Client: The target is a glutaredoxin from Gammaproteobacteria: MSEIIIYAKDYCPYCKTAKALMKSLNWQFHEIDVTHNATAFAEMVSLSQRKTVPQIFIKGEHIGGCDDFKAYLKQRGALSVSGDE

The starting nanobody, numbered sequentially, is: QVQLVESGGGSVQAGGSLRLSCAASGNISNIKTMGWFRQAPGKEREGVAALDLSSGSTYYADSVKGRFTVSLDNAKNTVYLQMNSLKPEDTALYYCAASRMGIVALIESERFANYWGQGTQVTVSA

Predicted complex (target, then binder):
């Protein structure tokens, strides 16, 4: 079972991109909105050591932001499922 | 692997106190949060309290605020739940949980608990 968490903000283009990738793969994920939640933002910073969004975790392992997530997908062949690579 | 062992459950009259313990063992270096959940008969399991192991930040459900206190003994890798002013509605099976995620993630969904204890029964009589 893959437990995916994304810490995100409302108006973040990279957050929208990461979520869209997850949806296109039919992956379930839990979003924690940090836009107006200082406690959740501090939690994201503590877990990731980064102050930027998104921050993505899979089964408790920190994957990183949107670019890191794209790299993660390429390494596993998921981003190229359409045959473009 | 991480093992969690709860203890301290029992029966008490309303207004009484109990202290639950959850001893963690195994490879605990990746655990960021420990917390307590409870399940009363006929109800869904709910988060009660949680503790961030590095910052010491805590969470309490509204129903237990001011009555329950979560704390950590780093030397024993043990988290405690001090339950004071107990009410019959506190009767439940209490579970310890440990997570690689933070309090917000764990409390928003228990599926982010990586490890669970076996549960310890707390019974509060009127």
């Amino acid at each position: 079972m893959s437990e995916i968490i994304i810490y995100a903000k409302d108006y973040c283009p990279y957050c929208k991109t990461a979520k869209a990738l997850m949806k296109s793969l039919n992956w379930q994920f839990h979003e924690i909105d940090v836009t107006h939640n200082a406690t959740a933002f501090a939690e994201m910073v503590s877990l990731s050591q980064r102050k930027t969004v998104p921050q993505i975790f899979i089964k408790g392992e920190h994957i990183g932001g949107c670019d890191d997530f794209k790299a993660y997908l390429k390494q596993r062949g998921a981003l190229s499922v359409s045959g473009d690579e | 692997q991480v093992q969690l062992v709860e203890s301290g459950g029992g029966s008490v009259q309303a207004g009484g106190s109990l202290r639950l313990s959850c001893a963690a063992s195994g490879n605990i270096s990746n655990i960021k949060t420990m917390g307590w959940f409870r399940q009363a008969p006929g109800k869904e399991r709910e988060g009660v309290a949680a503790l961030d192991l590095s910052s010491g930040s805590t969470y309490y459900a509204d129903s237990v605020k001011g009555r329950f206190t979560v704390s950590l003994d780093n030397a024993k890798n043990t988290v405690y739940l001090q339950m004071n002013s107990l009410k019959p509605e506190d009767t439940a099976l209490y579970y310890c949980a440990a997570s690689r995620m933070g309090i917000v993630a764990l409390i928003e969904s228990e599926r982010f608990a990586n490890y669970w204890g076996q549960g310890t029964q707390v019974t509060v009589s009127a």

Structures and outcomes here all come from computer prediction, with nothing measured in the lab.

My claim: mutating the binder's arginine 111 to tryptophan and asparagine 114 to aspartate improves predicted binding. Arg111 hydrogen-bonds to target His30, while Asn114 has no steady contact. Agree or disagree?

Consultant: Disagree; it's predicted to bind far worse. No reliable pose emerges, and this pair alone can't show which mutation is responsible.

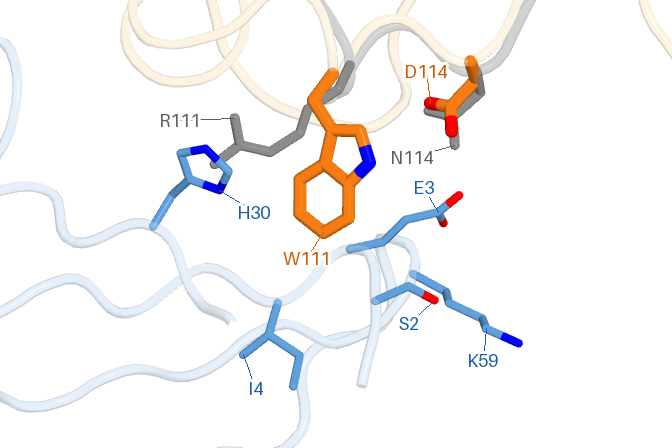
Arginine 111 to tryptophan and asparagine 114 to aspartate near target Glu3, His30 and Lys59, with old side chains gray, new ones orange and target residues blue. Throughout, dashed lines are the polar contacts of just the one model drawn; the discussion ignores those that don't recur across predictions.

Client: Up, down or flat for glycine 102 to tyrosine? Gly102 grazes target Glu43 and Leu47.

Consultant: Sharply down, with no dependable predicted pose. The loop may need glycine's small size or flexibility.

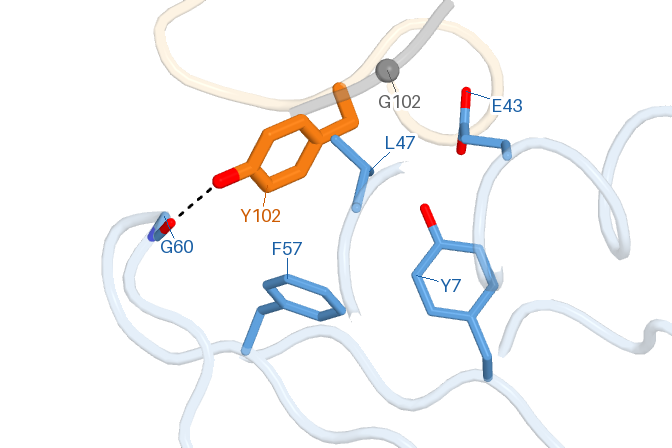
Glycine 102 to tyrosine near target Glu43 and Leu47.

Client: Is binding lost with arginine 111 to tryptophan alone, giving up arginine's bond to target His30?

Consultant: Yes, predicted binding falls steeply and the pose is uncertain. In this parent, tryptophan does that without help from Asp114.

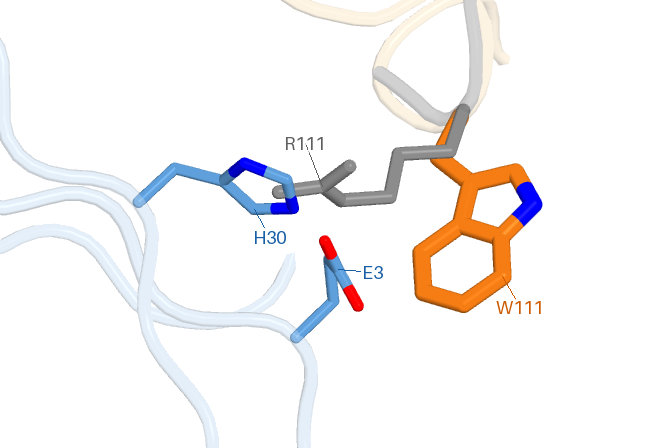
Arginine 111 to tryptophan near target Glu3 and His30.

Client: Claim: glycine 102 to proline, at that light contact with target Glu43 and Leu47, beats the parent.

Consultant: Disagree; it's modelled as far weaker, without a settled pose. Proline may forbid a backbone shape that glycine allows.

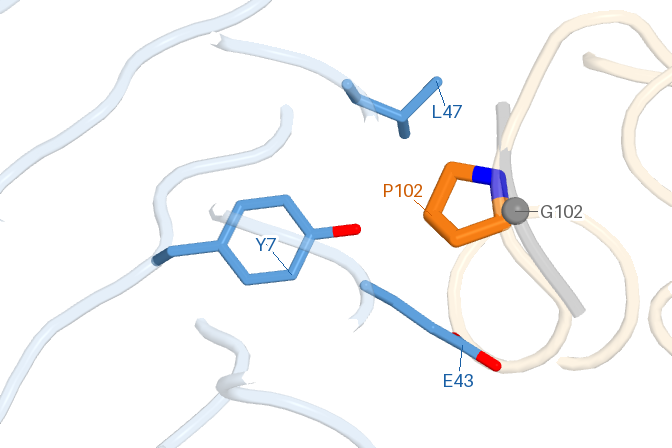
Glycine 102 to proline near target Glu43 and Leu47.

Client: Which way for lysine 32 to valine with glycine 102 to asparagine? Both originals reach target Leu47, Lys32 more closely.

Consultant: Far down, and the prediction can't place the binder reliably. That fits a need for glycine, though Val32 may contribute.

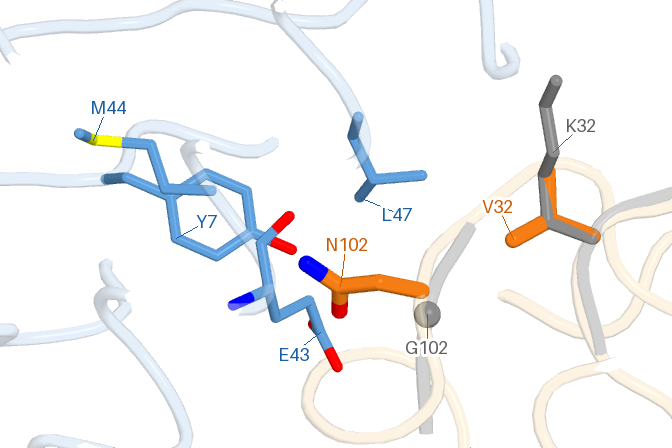
Lysine 32 to valine and glycine 102 to asparagine, overlaid on the parent's pose near target Glu43 and Leu47.

Client: Does phenylalanine 112 to tyrosine cost binding? Phe112 rests against target Glu3, Ile5 and His30.

Consultant: Yes, heavily, with no trustworthy computed pose. Perhaps the added hydroxyl doesn't fit.

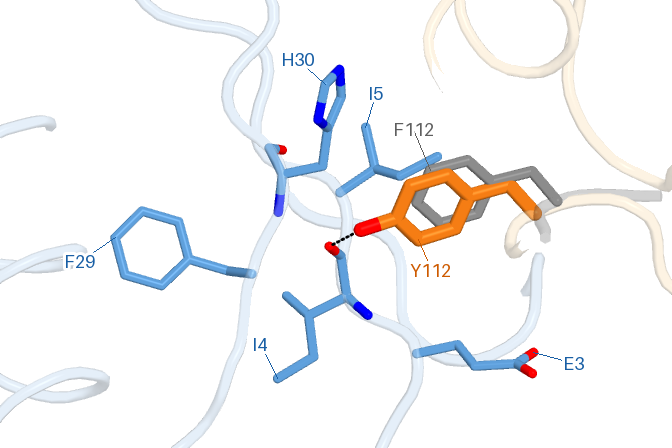
Phenylalanine 112 to tyrosine near target Glu3, Ile5 and His30.

Client: Claim: arginine 111 to tryptophan with phenylalanine 112 to threonine binds better. Both originals touch target His30.

Consultant: Agree, it's predicted to bind far better, and becomes the parent. Trp111 covers target Glu3, Ile4 and Ile5, while Thr112 touches Ile5. Since tryptophan alone fares badly, shrinking its neighbor probably makes room for it, though threonine's separate effect is unknown.

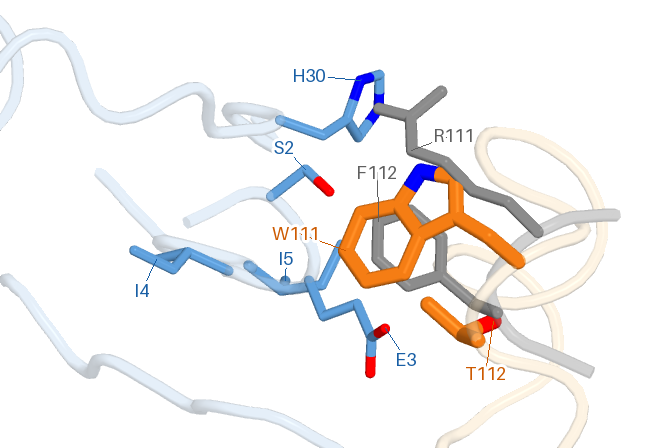
Arginine 111 to tryptophan and phenylalanine 112 to threonine near target Glu3, Ile4 and Ile5.

Client: Up, down or flat for isoleucine 103 to tryptophan with glutamate 108 to alanine? Ile103's backbone hydrogen-bonds to target Glu43, and Glu108's partner is target His30.

Consultant: Down, in the prediction. Trp103 keeps the backbone bond and reaches target Thr39, but Ala108 only brushes His30, and Trp111 leaves target Glu3 and Ile4. Those losses seem to outweigh the gains.

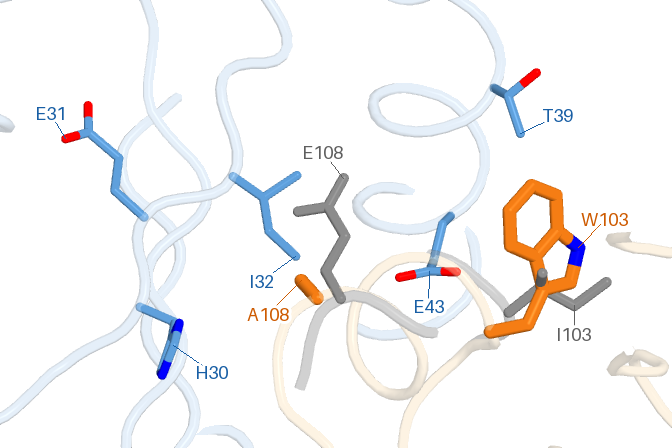
Isoleucine 103 to tryptophan and glutamate 108 to alanine near target His30, Thr39 and Glu43.

Client: Is binding lost with isoleucine 103 to glycine and serine 109 to aspartate? The originals hydrogen-bond to target Glu43 and His30, respectively.

Consultant: Yes, it's predicted to drop steeply, leaving no clear pose. Glycine might loosen the loop, or aspartate suit this acidic target surface poorly.

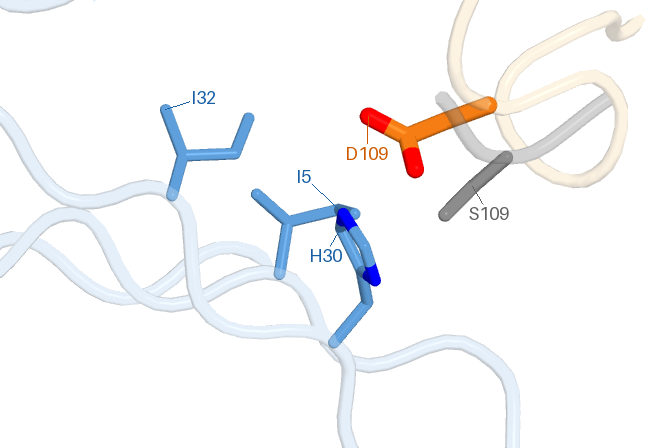
Serine 109 to aspartate, overlaid on the parent's pose near target Ile5, His30 and Ile32.

Client: Claim: isoleucine 103 to tyrosine with threonine 112 to valine is an improvement. Ile103 bonds to target Glu43, and Thr112 touches target Ile5.

Consultant: Disagree; predicted binding is much worse and the pose doubtful. The contacts don't explain why.

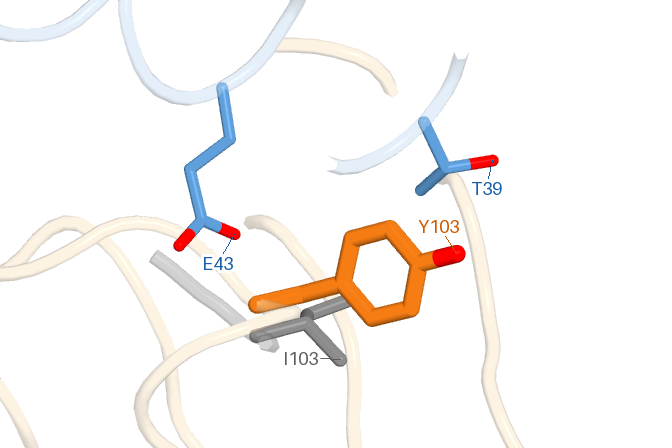
Isoleucine 103 to tyrosine, overlaid on the parent's pose near target Thr39 and Glu43.

Client: Which way for serine 109 to tyrosine? Ser109 leans on target His30 and hydrogen-bonds to it.

Consultant: Up, by prediction, so this is the new parent. Tyr109 lies against target Ile5, His30, Glu31 and Ile32 and hydrogen-bonds to Glu31's backbone, while binder Glu108 releases His30. The ring probably covers hydrophobic surface that serine can't reach.

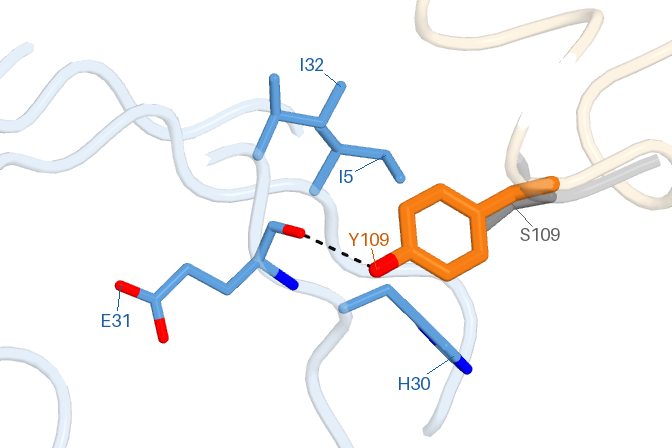
Serine 109 to tyrosine near target Ile5, His30, Glu31 and Ile32.

Client: Does binding suffer with valine 104 to alanine and tryptophan 111 to glutamate? Val104 nestles among target Ile32, Thr39, Ala40 and Glu43; Trp111 covers target Glu3, Ile4, Ile5 and His30.

Consultant: Yes, predicted binding declines greatly. Ala104 keeps only Ala40 and a backbone bond to Glu43, and Glu111 touches just target Met1. Lost hydrophobic packing is the likely cause.

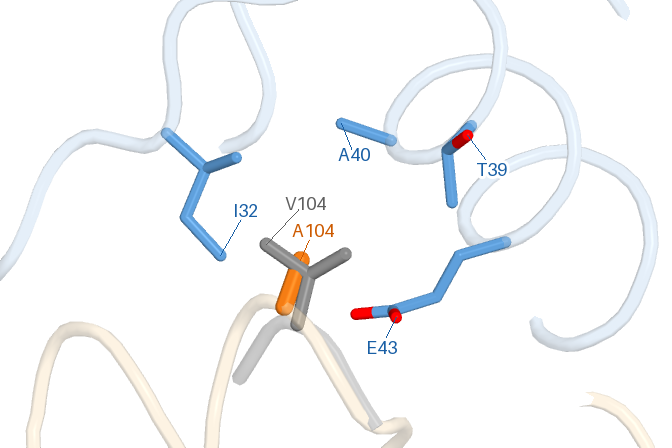
Valine 104 to alanine near target Ile32, Thr39, Ala40 and Glu43.

Client: Claim: valine 104 to alanine with tryptophan 111 to serine, at those same contacts, beats the parent.

Consultant: Disagree; it's computed to be far weaker. Ser111 hydrogen-bonds to target Glu3 and His30, which apparently can't make up for the packing lost across both positions.

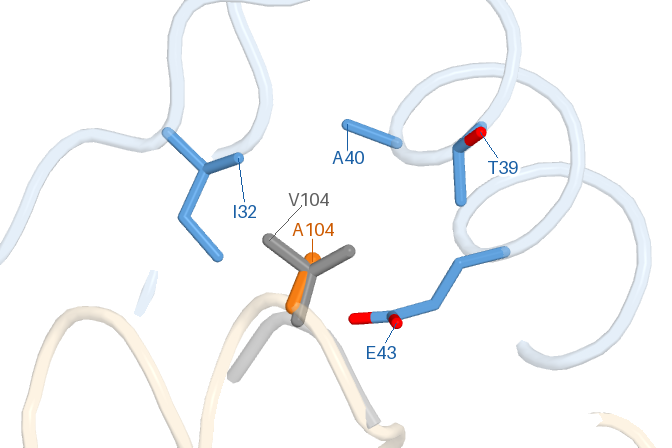
Valine 104 to alanine beside target Ile32 and Ala40.

Client: Up, down or flat for valine 104 to arginine, in its niche between target Ile32 and Glu43?

Consultant: Far down, with no convincing predicted pose. A long, charged side chain probably can't fit there, even with acidic Glu43 nearby.

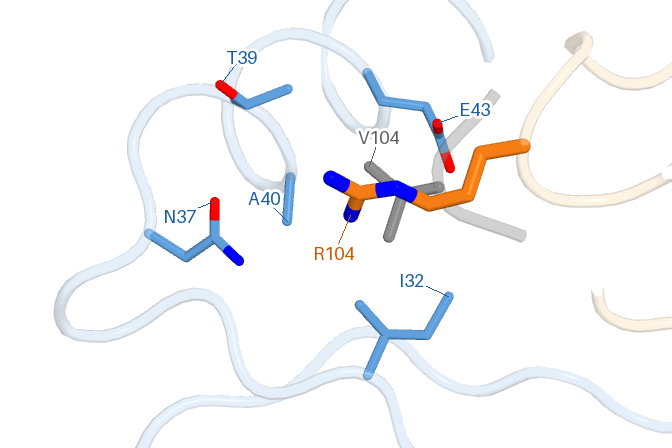
Valine 104 to arginine near target Ile32, Thr39, Ala40 and Glu43.

Client: Is binding lost with arginine 100 to histidine and glutamate 108 to aspartate? Arg100 hydrogen-bonds to target Lys59's backbone; Glu108 now skims target Glu31 and Ile32.

Consultant: Yes, the predicted loss is large. His100 merely grazes target Leu47, Asp108 has no steady contact, and binder Met101 leaves target Tyr7. Both replacements may be too short.

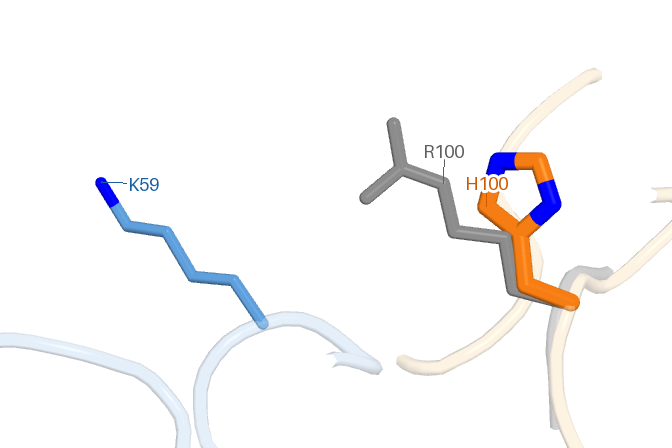
Arginine 100 to histidine near target Lys59.

Client: Claim: glutamate 108 to glutamine with asparagine 114 to aspartate binds better. Glu108 skims target Glu31 and Ile32; Asn114 has no lasting contact.

Consultant: Agree, predicted binding improves, and both join the parent. Gln108 hydrogen-bonds to Glu31's backbone, and binder Arg100 gains a salt bridge to target Glu61. Removing a negative charge beside Glu31 plausibly helps, but Asp114, though still without steady contact, could act indirectly.

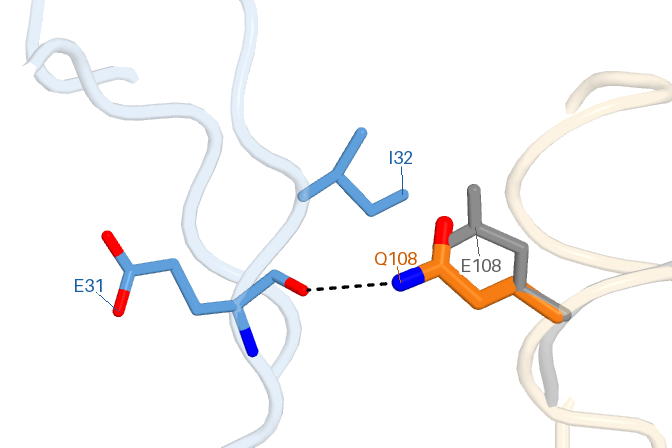
Glutamate 108 to glutamine near target Glu31 and Ile32.

Client: Which way for isoleucine 103 to valine with tyrosine 109 to phenylalanine? Ile103 bonds to target Glu43, and Tyr109 to target Glu31's backbone.

Consultant: Steeply down, and the modelled pose is unreliable. Tyrosine's hydroxyl may matter, but Val103 could equally be responsible.

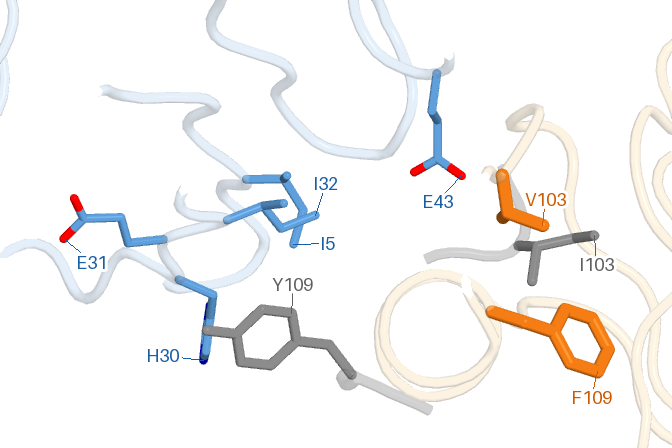
Isoleucine 103 to valine and tyrosine 109 to phenylalanine, overlaid on the parent's pose near target Glu31 and Glu43.

Client: Is binding lost with glycine 102 to arginine and tryptophan 111 to tyrosine? Gly102 grazes target Glu43 and Leu47; Trp111 spans target Glu3 to Ile5, plus His30.

Consultant: Yes, severely, with no firm predicted pose. Losing glycine may be enough, so this says little about tyrosine.

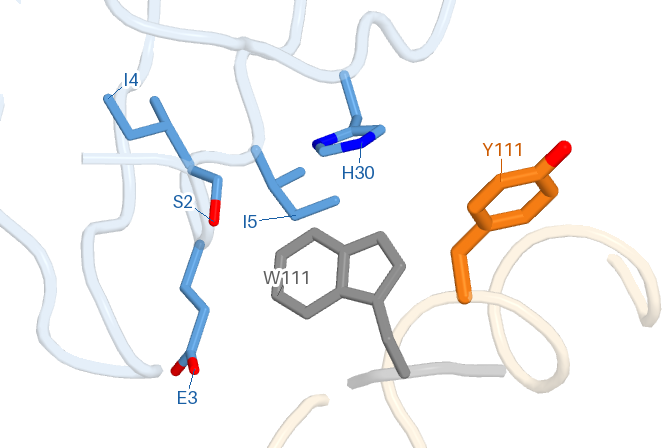
Tryptophan 111 to tyrosine, overlaid on the parent's pose near target Glu3, Ile5 and His30.

Client: Claim: arginine 100 to glycine with glycine 102 to alanine is better. Arg100 engages target Lys59, Gly60 and Glu61; Gly102 skims target Glu43 and Leu47.

Consultant: Disagree; it's predicted to be far worse, with no credible pose. Either the missing arginine or the added methyl group could account for it.

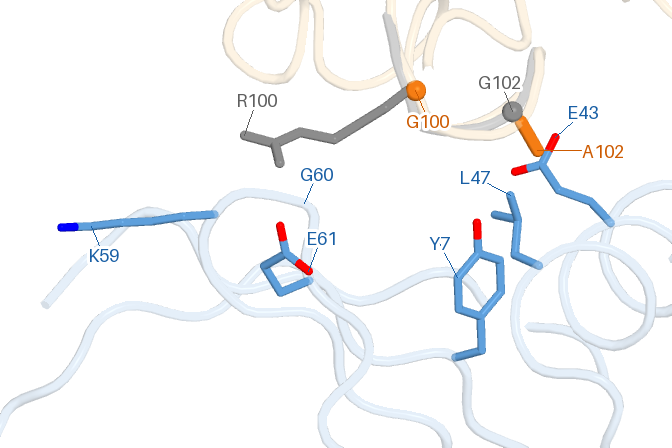
Arginine 100 to glycine and glycine 102 to alanine, overlaid on the parent's pose near target Glu43, Lys59 and Glu61.

Client: Which design comes out best?

Consultant: The parent carrying Gln108, Tyr109, Trp111, Thr112 and Asp114, which has a confidently modelled interface and far better predicted binding than the start: QVQLVESGGGSVQAGGSLRLSCAASGNISNIKTMGWFRQAPGKEREGVAALDLSSGSTYYADSVKGRFTVSLDNAKNTVYLQMNSLKPEDTALYYCAASRMGIVALIQYEWTADYWGQGTQVTVSA

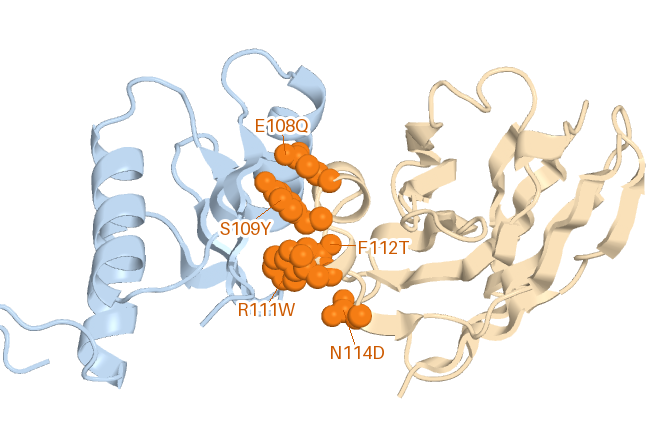
The whole final complex, target pale blue and binder pale orange, with changed side chains as orange spheres.

Client: So what does this target want from a binder?

Consultant: The predictions favor a CDR3 loop that covers hydrophobic surface and hydrogen-bonds around it. Binder Met101 sits on target Ile5, Tyr7 and Phe57, and compact Val104 fits beside target Ile32 and Ala40. The binder's backbone from 103 to 105 holds target Glu43. Large aromatics, Tyr109 and Trp111, cover target Ile5 and His30, with small Thr112 alongside. Tyr109 and neutral Gln108 bond to target Glu31's backbone, while long, positive Arg100 reaches target Lys59 and Glu61.

They disfavor replacing Gly102, putting arginine at 104, and pairing Trp111 with bulky Phe112. Changing Arg100 or Ile103, or shrinking Val104 and Trp111, also looks risky, though that evidence comes only from double mutants.